# Reshaping a minibinder against a Halomonas UmuC domain-containing protein

Target, a UmuC domain-containing protein from Halomonas (possibly a single domain of it): MIGLVDCNSFYVSCERVFQPRLNGLAVGVLSNNDGCVIALSTELKALGIKMGTPAFEIQHLVRQGRLQLLSSNYELYGDMSQRVQEVLEEFSAGVEPYSIDEMFVRFDGFEPGMLLDHARQLHHKVRQYTGIPVCVASPPRAPWPSSPTGQQRRSPPMAVCAY

Starting binder, 81 residues: MSEEAELLRKLYKVIEEEVKRRRPRPKRTVEDLQILYALRQARDSGSIEDLFERIRNVRPDMSEEEVKRLVEELIERAEKQ

Predicted structure:
């Protein structure tokens, strides 16, 4: 059985681990090359800000104290991604990273009725060890090795998320 | 190079090795990362005063007295190396 782990708003989550004052605030992370929003907190989305918004279009909101914008810190994100992977490796049968914020995990020897509890454990352990909230999706019992990117889903997967 | 900068580099190195040694221990992992992050930032600035501020920022749950005690403990552990 293979699950998917997705780190919600990963760059923002990484920043919040080391700046807890950002918890609950409207926060965006900007790309290096064009100063556009590439990650958003839930609070920032609630203000109507979208992926790709140029910083100059919303700088007035920053000056008003309604949101904060951070430069991207890819060294931090890479380090935290590796730490998330290490936690997943300790509490699963195997991990295959797909991207910096998405990883496939293997659930061997689990009964279908116990998969939700195992997904909850993974979520809790990742949060406890790294401070990163993740969603853990447990797909139906179909083979997963043909990559789920754009693949047809059979039945709704079970998912455990925290924001 | 200042004495504070050398101390901060030693603190970071010692604590980094301790965290690696304790990596399978789940209870202390995120707090250890927060302390390592604060130490790295203070190492780069070379200021012990900055270390206090960085720790207060990553651990707002800790009182000023608790932060002082933590820093004293970190220094003691590094000096035993």
């Amino acid at each position: 059985m293979i699950g998917l782990v997705d780190c919600n708003s990963f760059y923002v989550s990484c920043e919040r681990v080391f700046q807890p004052r950002l918890n609950g605030l409207a926060v965006g992370v900007l790309s290096n090359n064009d100063g556009c929003v590439i990650a958003l907190s839930t609070e920032l989305k609630a203000l109507g800000i979208k992926m790709g918004t140029p910083a100059f279009e919303i700088q007035h909101l920053v000056r008003q104290g309604r949101l904060q914008l951070l430069s991207s810190n890819y060294e931090l994100y890479g380090d935290m991604s590796q730490r998330v992977q290490e936690v997943l490796e300790e509490f699963s049968a195997g991990v295959e990273p797909y991207s910096i914020d998405e990883m496939f995990v293997r659930f061997d020897g689990f009964e279908p009725g116990m998969l939700l509890d195992h997904a909850r454990q993974l979520h809790h352990k990742v949060r406890q060890y790294t401070g990163i909230p993740v969603c853990v999706a447990s797909p139906p019992r179909a083979p997963w090795p043909s990559s789920p990117t754009g693949q047809q889903r059979r039945s709704p997967p079970m998912a455990v998320c925290a924001y | 190079m200042s004495e504070e900068a050398e101390l901060l580099r030693k603190l970071y190195k010692v604590i980094e090795e301790e965290v690696k040694r304790r990596r399978p221990r789940p209870k202390r992992t995120v707090e250890d990362l927060q302390i390592l992050y604060a130490l790295r930032q203070a190492r780069d600035s070379g200021s012990i005063e900055d270390l206090f501020e960085r720790i207060r920022n990553v651990r707002p749950d800790m009182s000023e007295e608790e932060v002082k005690r933590l820093v004293e403990e970190l220094i003691e552990r590094a000096e035993k190396q």

The site was mostly helical. On the target it included a patch around V17, F18 and P20, a stretch from L76 to F91 mixing charged and nonpolar side chains, and residues R127 to G131.

The starting binder's second helix set L33, Q34 and Y37 against target F18, with V58 joining from the third helix. Binder P26, T29 and V30 lay by target Y129, and binder P60 rested on target P20.

All structures here were computed, and each effect reflects how a model rated the interface, not a measurement. Every step was compared with the best design so far, called the reference.

## The first helix and the F18 patch

V19L, in the binder's first helix, was expected to enhance affinity, and it became the reference. Neither valine nor leucine made steady contact with the target. Leucine generally suits a helix better, but the contacts did not explain the gain.

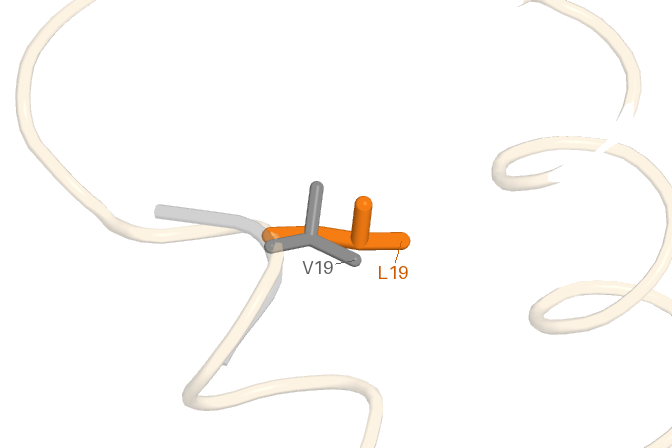
V19L, with no target residue near enough to draw; close-ups show old side chains in gray, new ones in orange and target residues in blue. Each close-up shows one of several predicted models, with close polar atoms joined by dashes; the discussion ignores those that don't recur across predictions.

Q34E, in the second helix, was expected to reduce affinity sharply. Glutamine had formed a hydrogen bond to the backbone of target V17, whereas the variant could not be docked with confidence. Glutamate is similar in shape but charged and unable to donate a hydrogen bond, a likely reason for the loss.

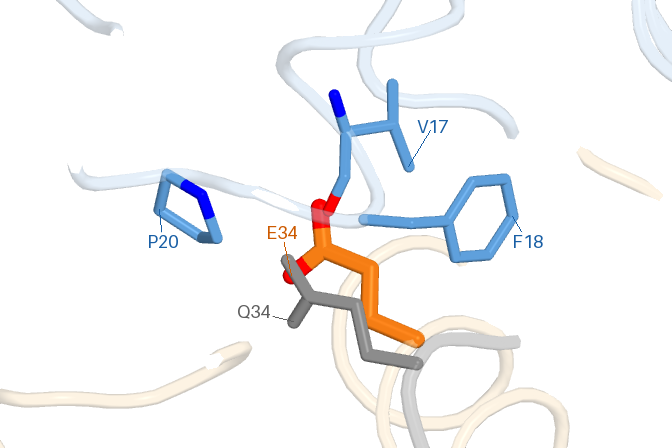
Q34E overlaid on the earlier pose, beside target V17, F18 and P20.

With V58I, affinity was expected to fall. Valine had sat against target F18, while the larger isoleucine only grazed F18 and P20. Binder L33 and Q34 gained contacts with target M80 and F18 respectively, yet the result suggested little room for extra bulk at position 58.

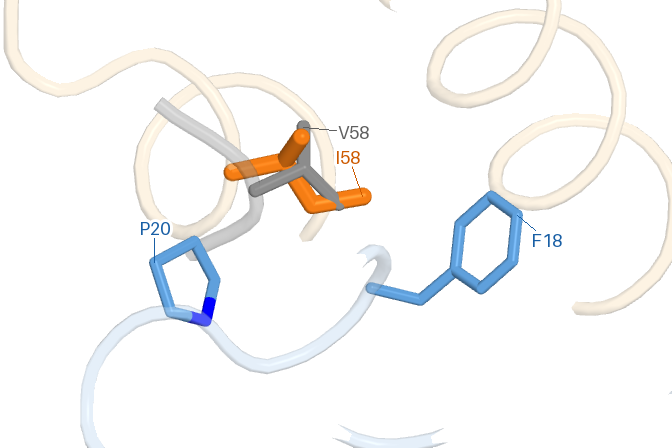
V58I with target F18 and P20.

## The loops flanking the second helix

R23S was expected to leave affinity about the same. Neither side chain at this loop position engaged the target steadily. Binder T29 settled against target Y129 without evident benefit, and the reference kept its arginine.

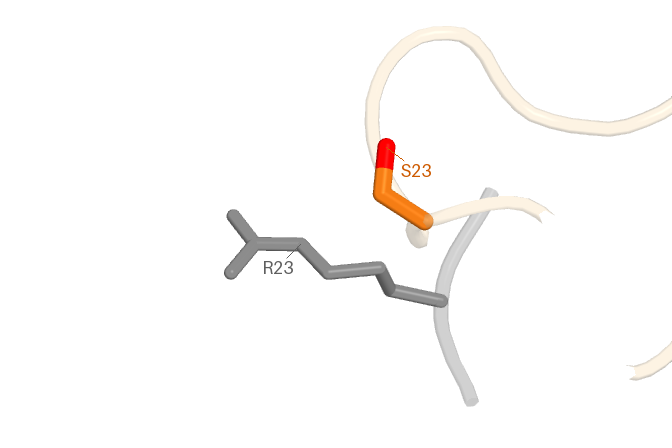
R23S, with the old binder overlaid on the new pose and no target residue in range.

For T29I/Q34S/N57V, a large drop in affinity was expected. No reliable binding arrangement emerged. Binder T29 had only brushed target Q128 and Y129, and binder N57 target P20. Serine was probably too short to keep glutamine's bond to target V17, although the three replacements could not be judged separately.

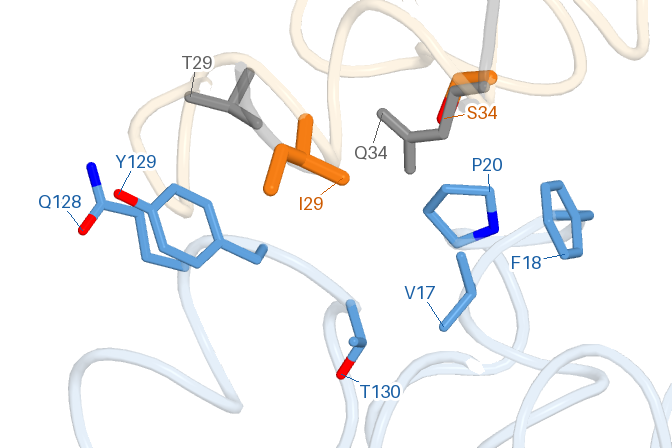
Q34S and T29I overlaid on the earlier pose, with target V17, F18, P20, Q128, Y129 and T130.

P60L, in the loop after the third helix, was expected to enhance affinity and was carried forward. Proline had covered target P20, and leucine reached R21 as well, plausibly because its longer nonpolar side chain could span both. Elsewhere, binder Q34 leaned on target F18, while binder Y37 gained contact with target L76 and a hydrogen bond to D79.

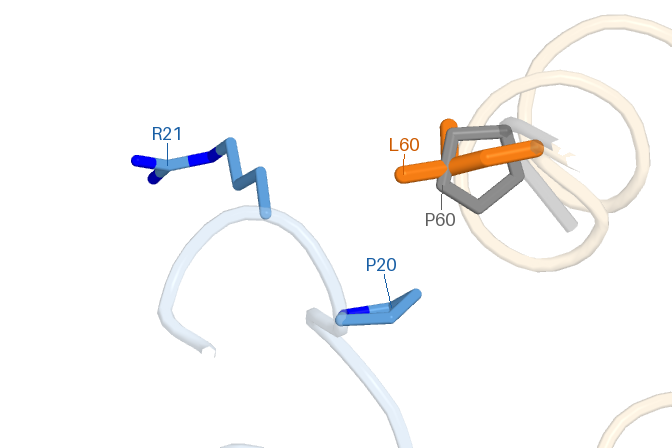
P60L against target P20 and R21.

K27I/R28W/E53Q was expected to reduce affinity. Binder R28 had formed a salt bridge with target E90 and lain against Y129, while tryptophan met target R83 instead. Binder positions 27 and 53 had no steady contact before or after. The trade at position 28 was the visible change, but it was not necessarily the cause.

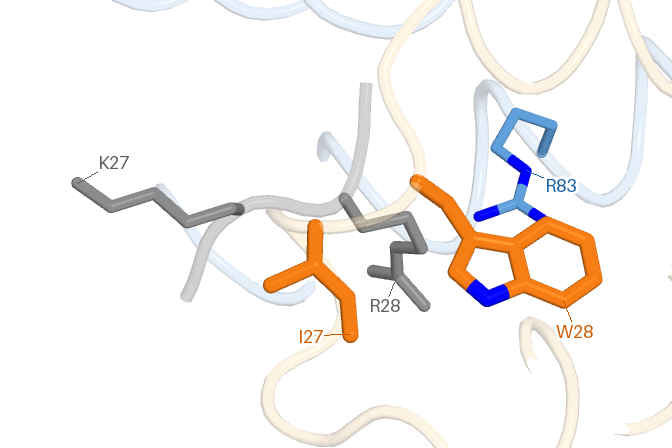
R28W and K27I near target R83, with the old binder overlaid on the new pose.

## The helix face toward R83

Lower affinity was expected for L36M. Leucine had just skimmed target R83, and methionine held no steady contact. So small a change in contacts left the loss largely unexplained.

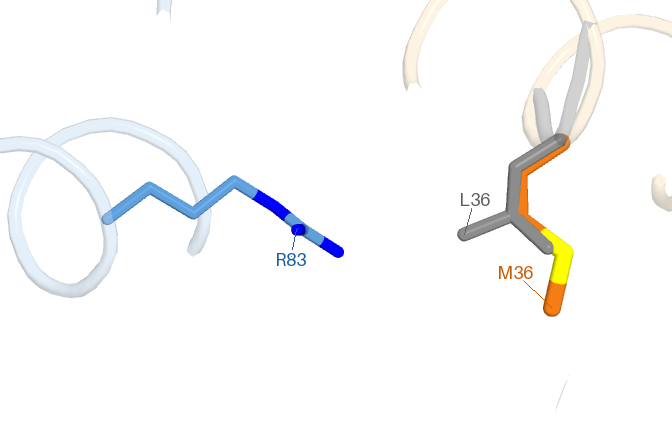
L36M near target R83.

L33Y was expected to reduce affinity greatly. Leucine had nestled among target F18, M80 and R83, but tyrosine retained only R83, and binder Y37 lost its contact with target L76. A rigid ring with a polar tip probably fitted this largely nonpolar hollow poorly and disturbed the neighboring packing.

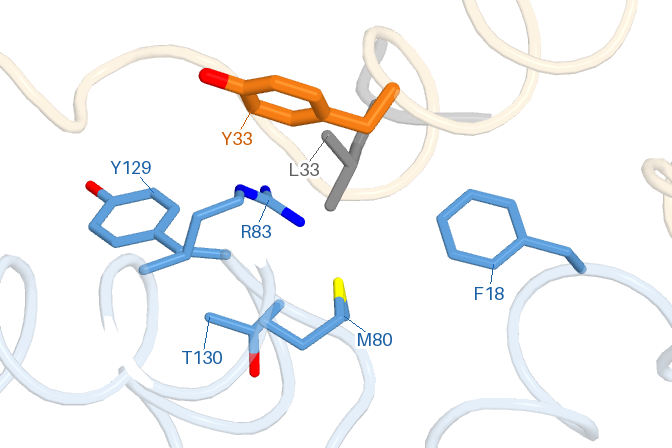
L33Y among target F18, M80, R83, Y129 and T130.

## The approach to E86 and E90, and the wider interface

R28K brought little expected change in affinity and was not kept. Arginine's salt bridge to target E90 and its packing with Y129 dwindled to glancing contacts with lysine. Those interactions were apparently dispensable, at least while the positive charge remained.

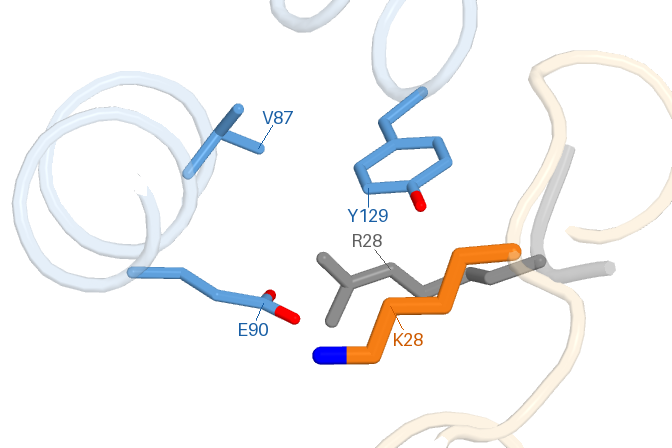
R28K with target V87, E90 and Y129.

Affinity was expected to hold roughly steady with R22Y, so the reference stood. This arginine at the end of the first helix had only grazed target E86, and tyrosine found no steady partner, consistent with a peripheral position.

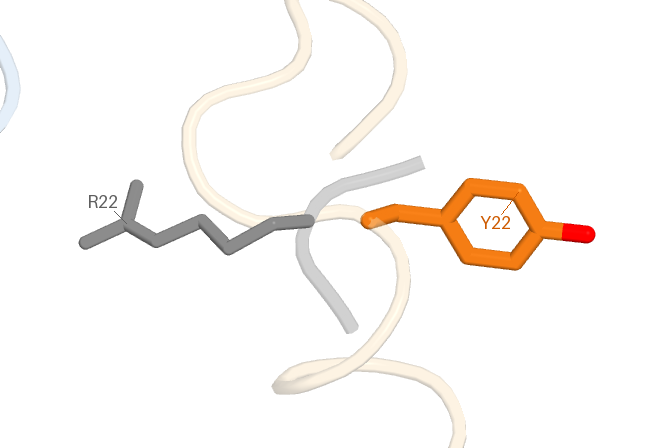
R22Y, with the old binder overlaid on the new pose and no target residue close enough to show.

T29M/Q34F/L60D was expected to reduce affinity steeply. The variant had no dependable modelled placement. Phenylalanine could not supply binder Q34's hydrogen bond to target V17, and aspartate put a charge where binder L60 had covered target P20 and R21. Either could have mattered, as could replacing the lightly engaged binder T29.

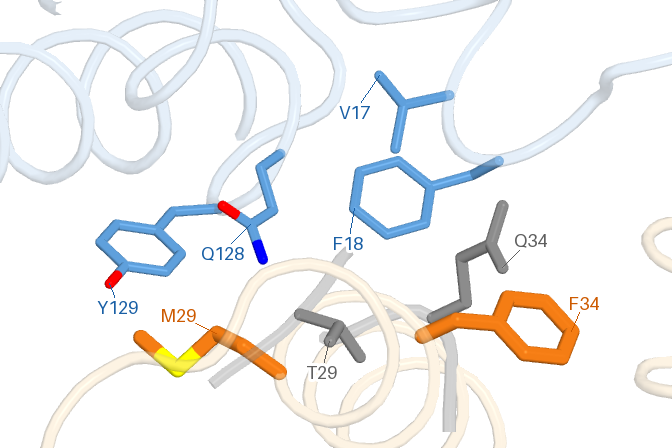
T29M and Q34F overlaid on the earlier pose, with target V17, F18, Q128 and Y129.

R28W/N57D/V58A was expected to enhance affinity greatly, and it became the reference. The binder shifted on the target. Its W28 gave up arginine's contacts with target E90 and Y129 to lie against R83, a pairing that can offer cation–π attraction. Binder D57 lightly touched target F18, Q19 and P20, and the smaller A58 kept F18 while releasing P20.

In the new pose, binder P26 rested on target E86, and binder R25 formed a salt bridge with E86 despite approaching the like-charged R83. Binder V30 lost its backbone hydrogen bond to target Q128 and its contact with G131, and binder Y37 lost its bond to target D79. No single replacement could take the credit, especially as R28W had also appeared in a step expected to reduce affinity.

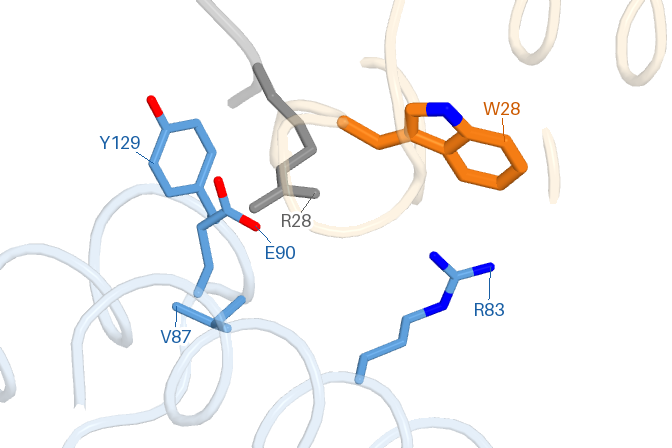
R28W with target R83, V87, E90 and Y129.

## The loop beside F91 and Y129

With V14A/K27I/R56K, a large reduction in affinity was expected. In the shifted pose, binder K27 had stretched along target E90, F91 and Y129, and isoleucine kept only Y129. Lysine's long chain may have suited the aromatic rings, and its charge the glutamate. Binder positions 14 and 56 had no steady target contacts, though effects on the fold remained possible.

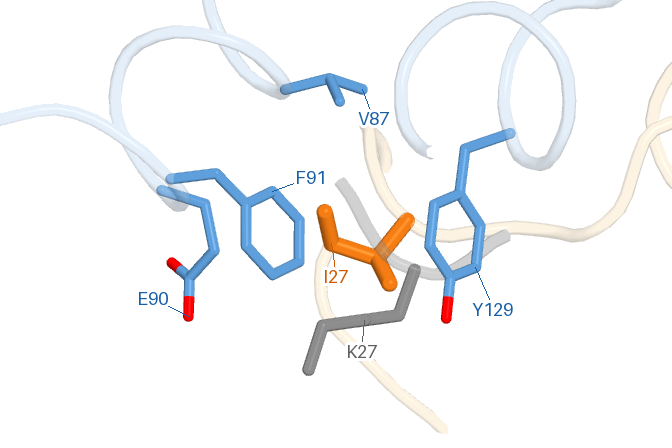
K27I with target V87, E90, F91 and Y129.

P26G/K27I/M62L was expected to reduce affinity. Proline had pressed against target E86 and V87, whereas glycine merely brushed them and Y129, and may have loosened the loop. Isoleucine kept target F91 and Y129 but missed E90, and binder position 62 stayed out of contact. Binder R25 gained a salt bridge to target D79 and packed against E86, and binder V30 met target Y129, without offsetting the loss.

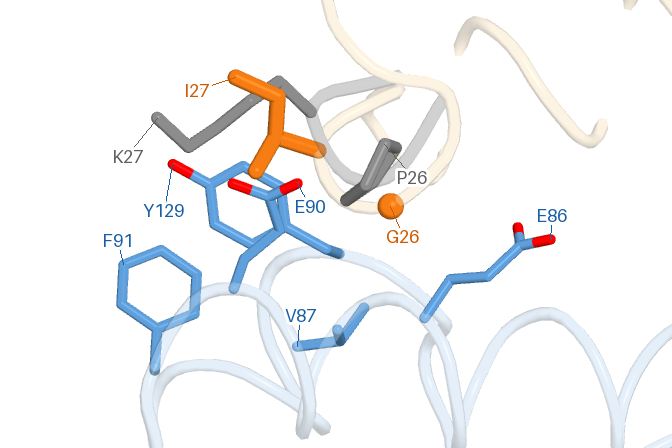
K27I and P26G with target E86, V87, E90, F91 and Y129.

## What this target wants from a binder

The best design carried V19L, R28W, N57D, V58A and P60L. Its interface was modelled with confidence, and its expected affinity was far above that of the start.

Final binder: MSEEAELLRKLYKVIEEELKRRRPRPKWTVEDLQILYALRQARDSGSIEDLFERIRDARLDMSEEEVKRLVEELIERAEKQ

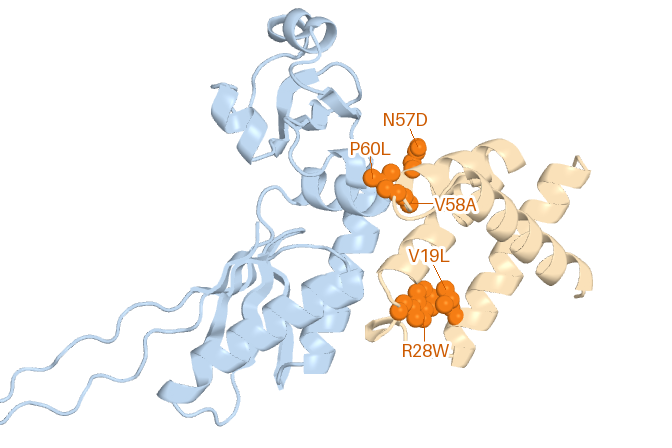
The final complex, with the target in pale blue, the binder in pale orange and side chains that differ from the start as orange spheres.

The predictions favored a close fit around target F18. That meant leucine at binder position 33, glutamine at 34 to bond with the backbone of target V17, and a small nonpolar side chain at 58. Binder Y37 completed the patch, touching target F18 and L76 and hydrogen bonding to N73. Leucine was preferred at binder position 60, over target P20 and R21, and for less clear reasons at 19 and 36.

On the other side, the favored pose ran the binder's loop across the target's charged helix: R25 paired with E86, P26 lay on E86 and V87, K27 followed E90, F91 and Y129, and W28 met R83. Support for tryptophan came only in combination with D57 and A58.

The predictions argued against extra bulk at binder positions 33 and 58, and against replacing Q34, where every variant tried lost a credible pose. Designs containing K27I also consistently fared worse, although that replacement was never tested alone.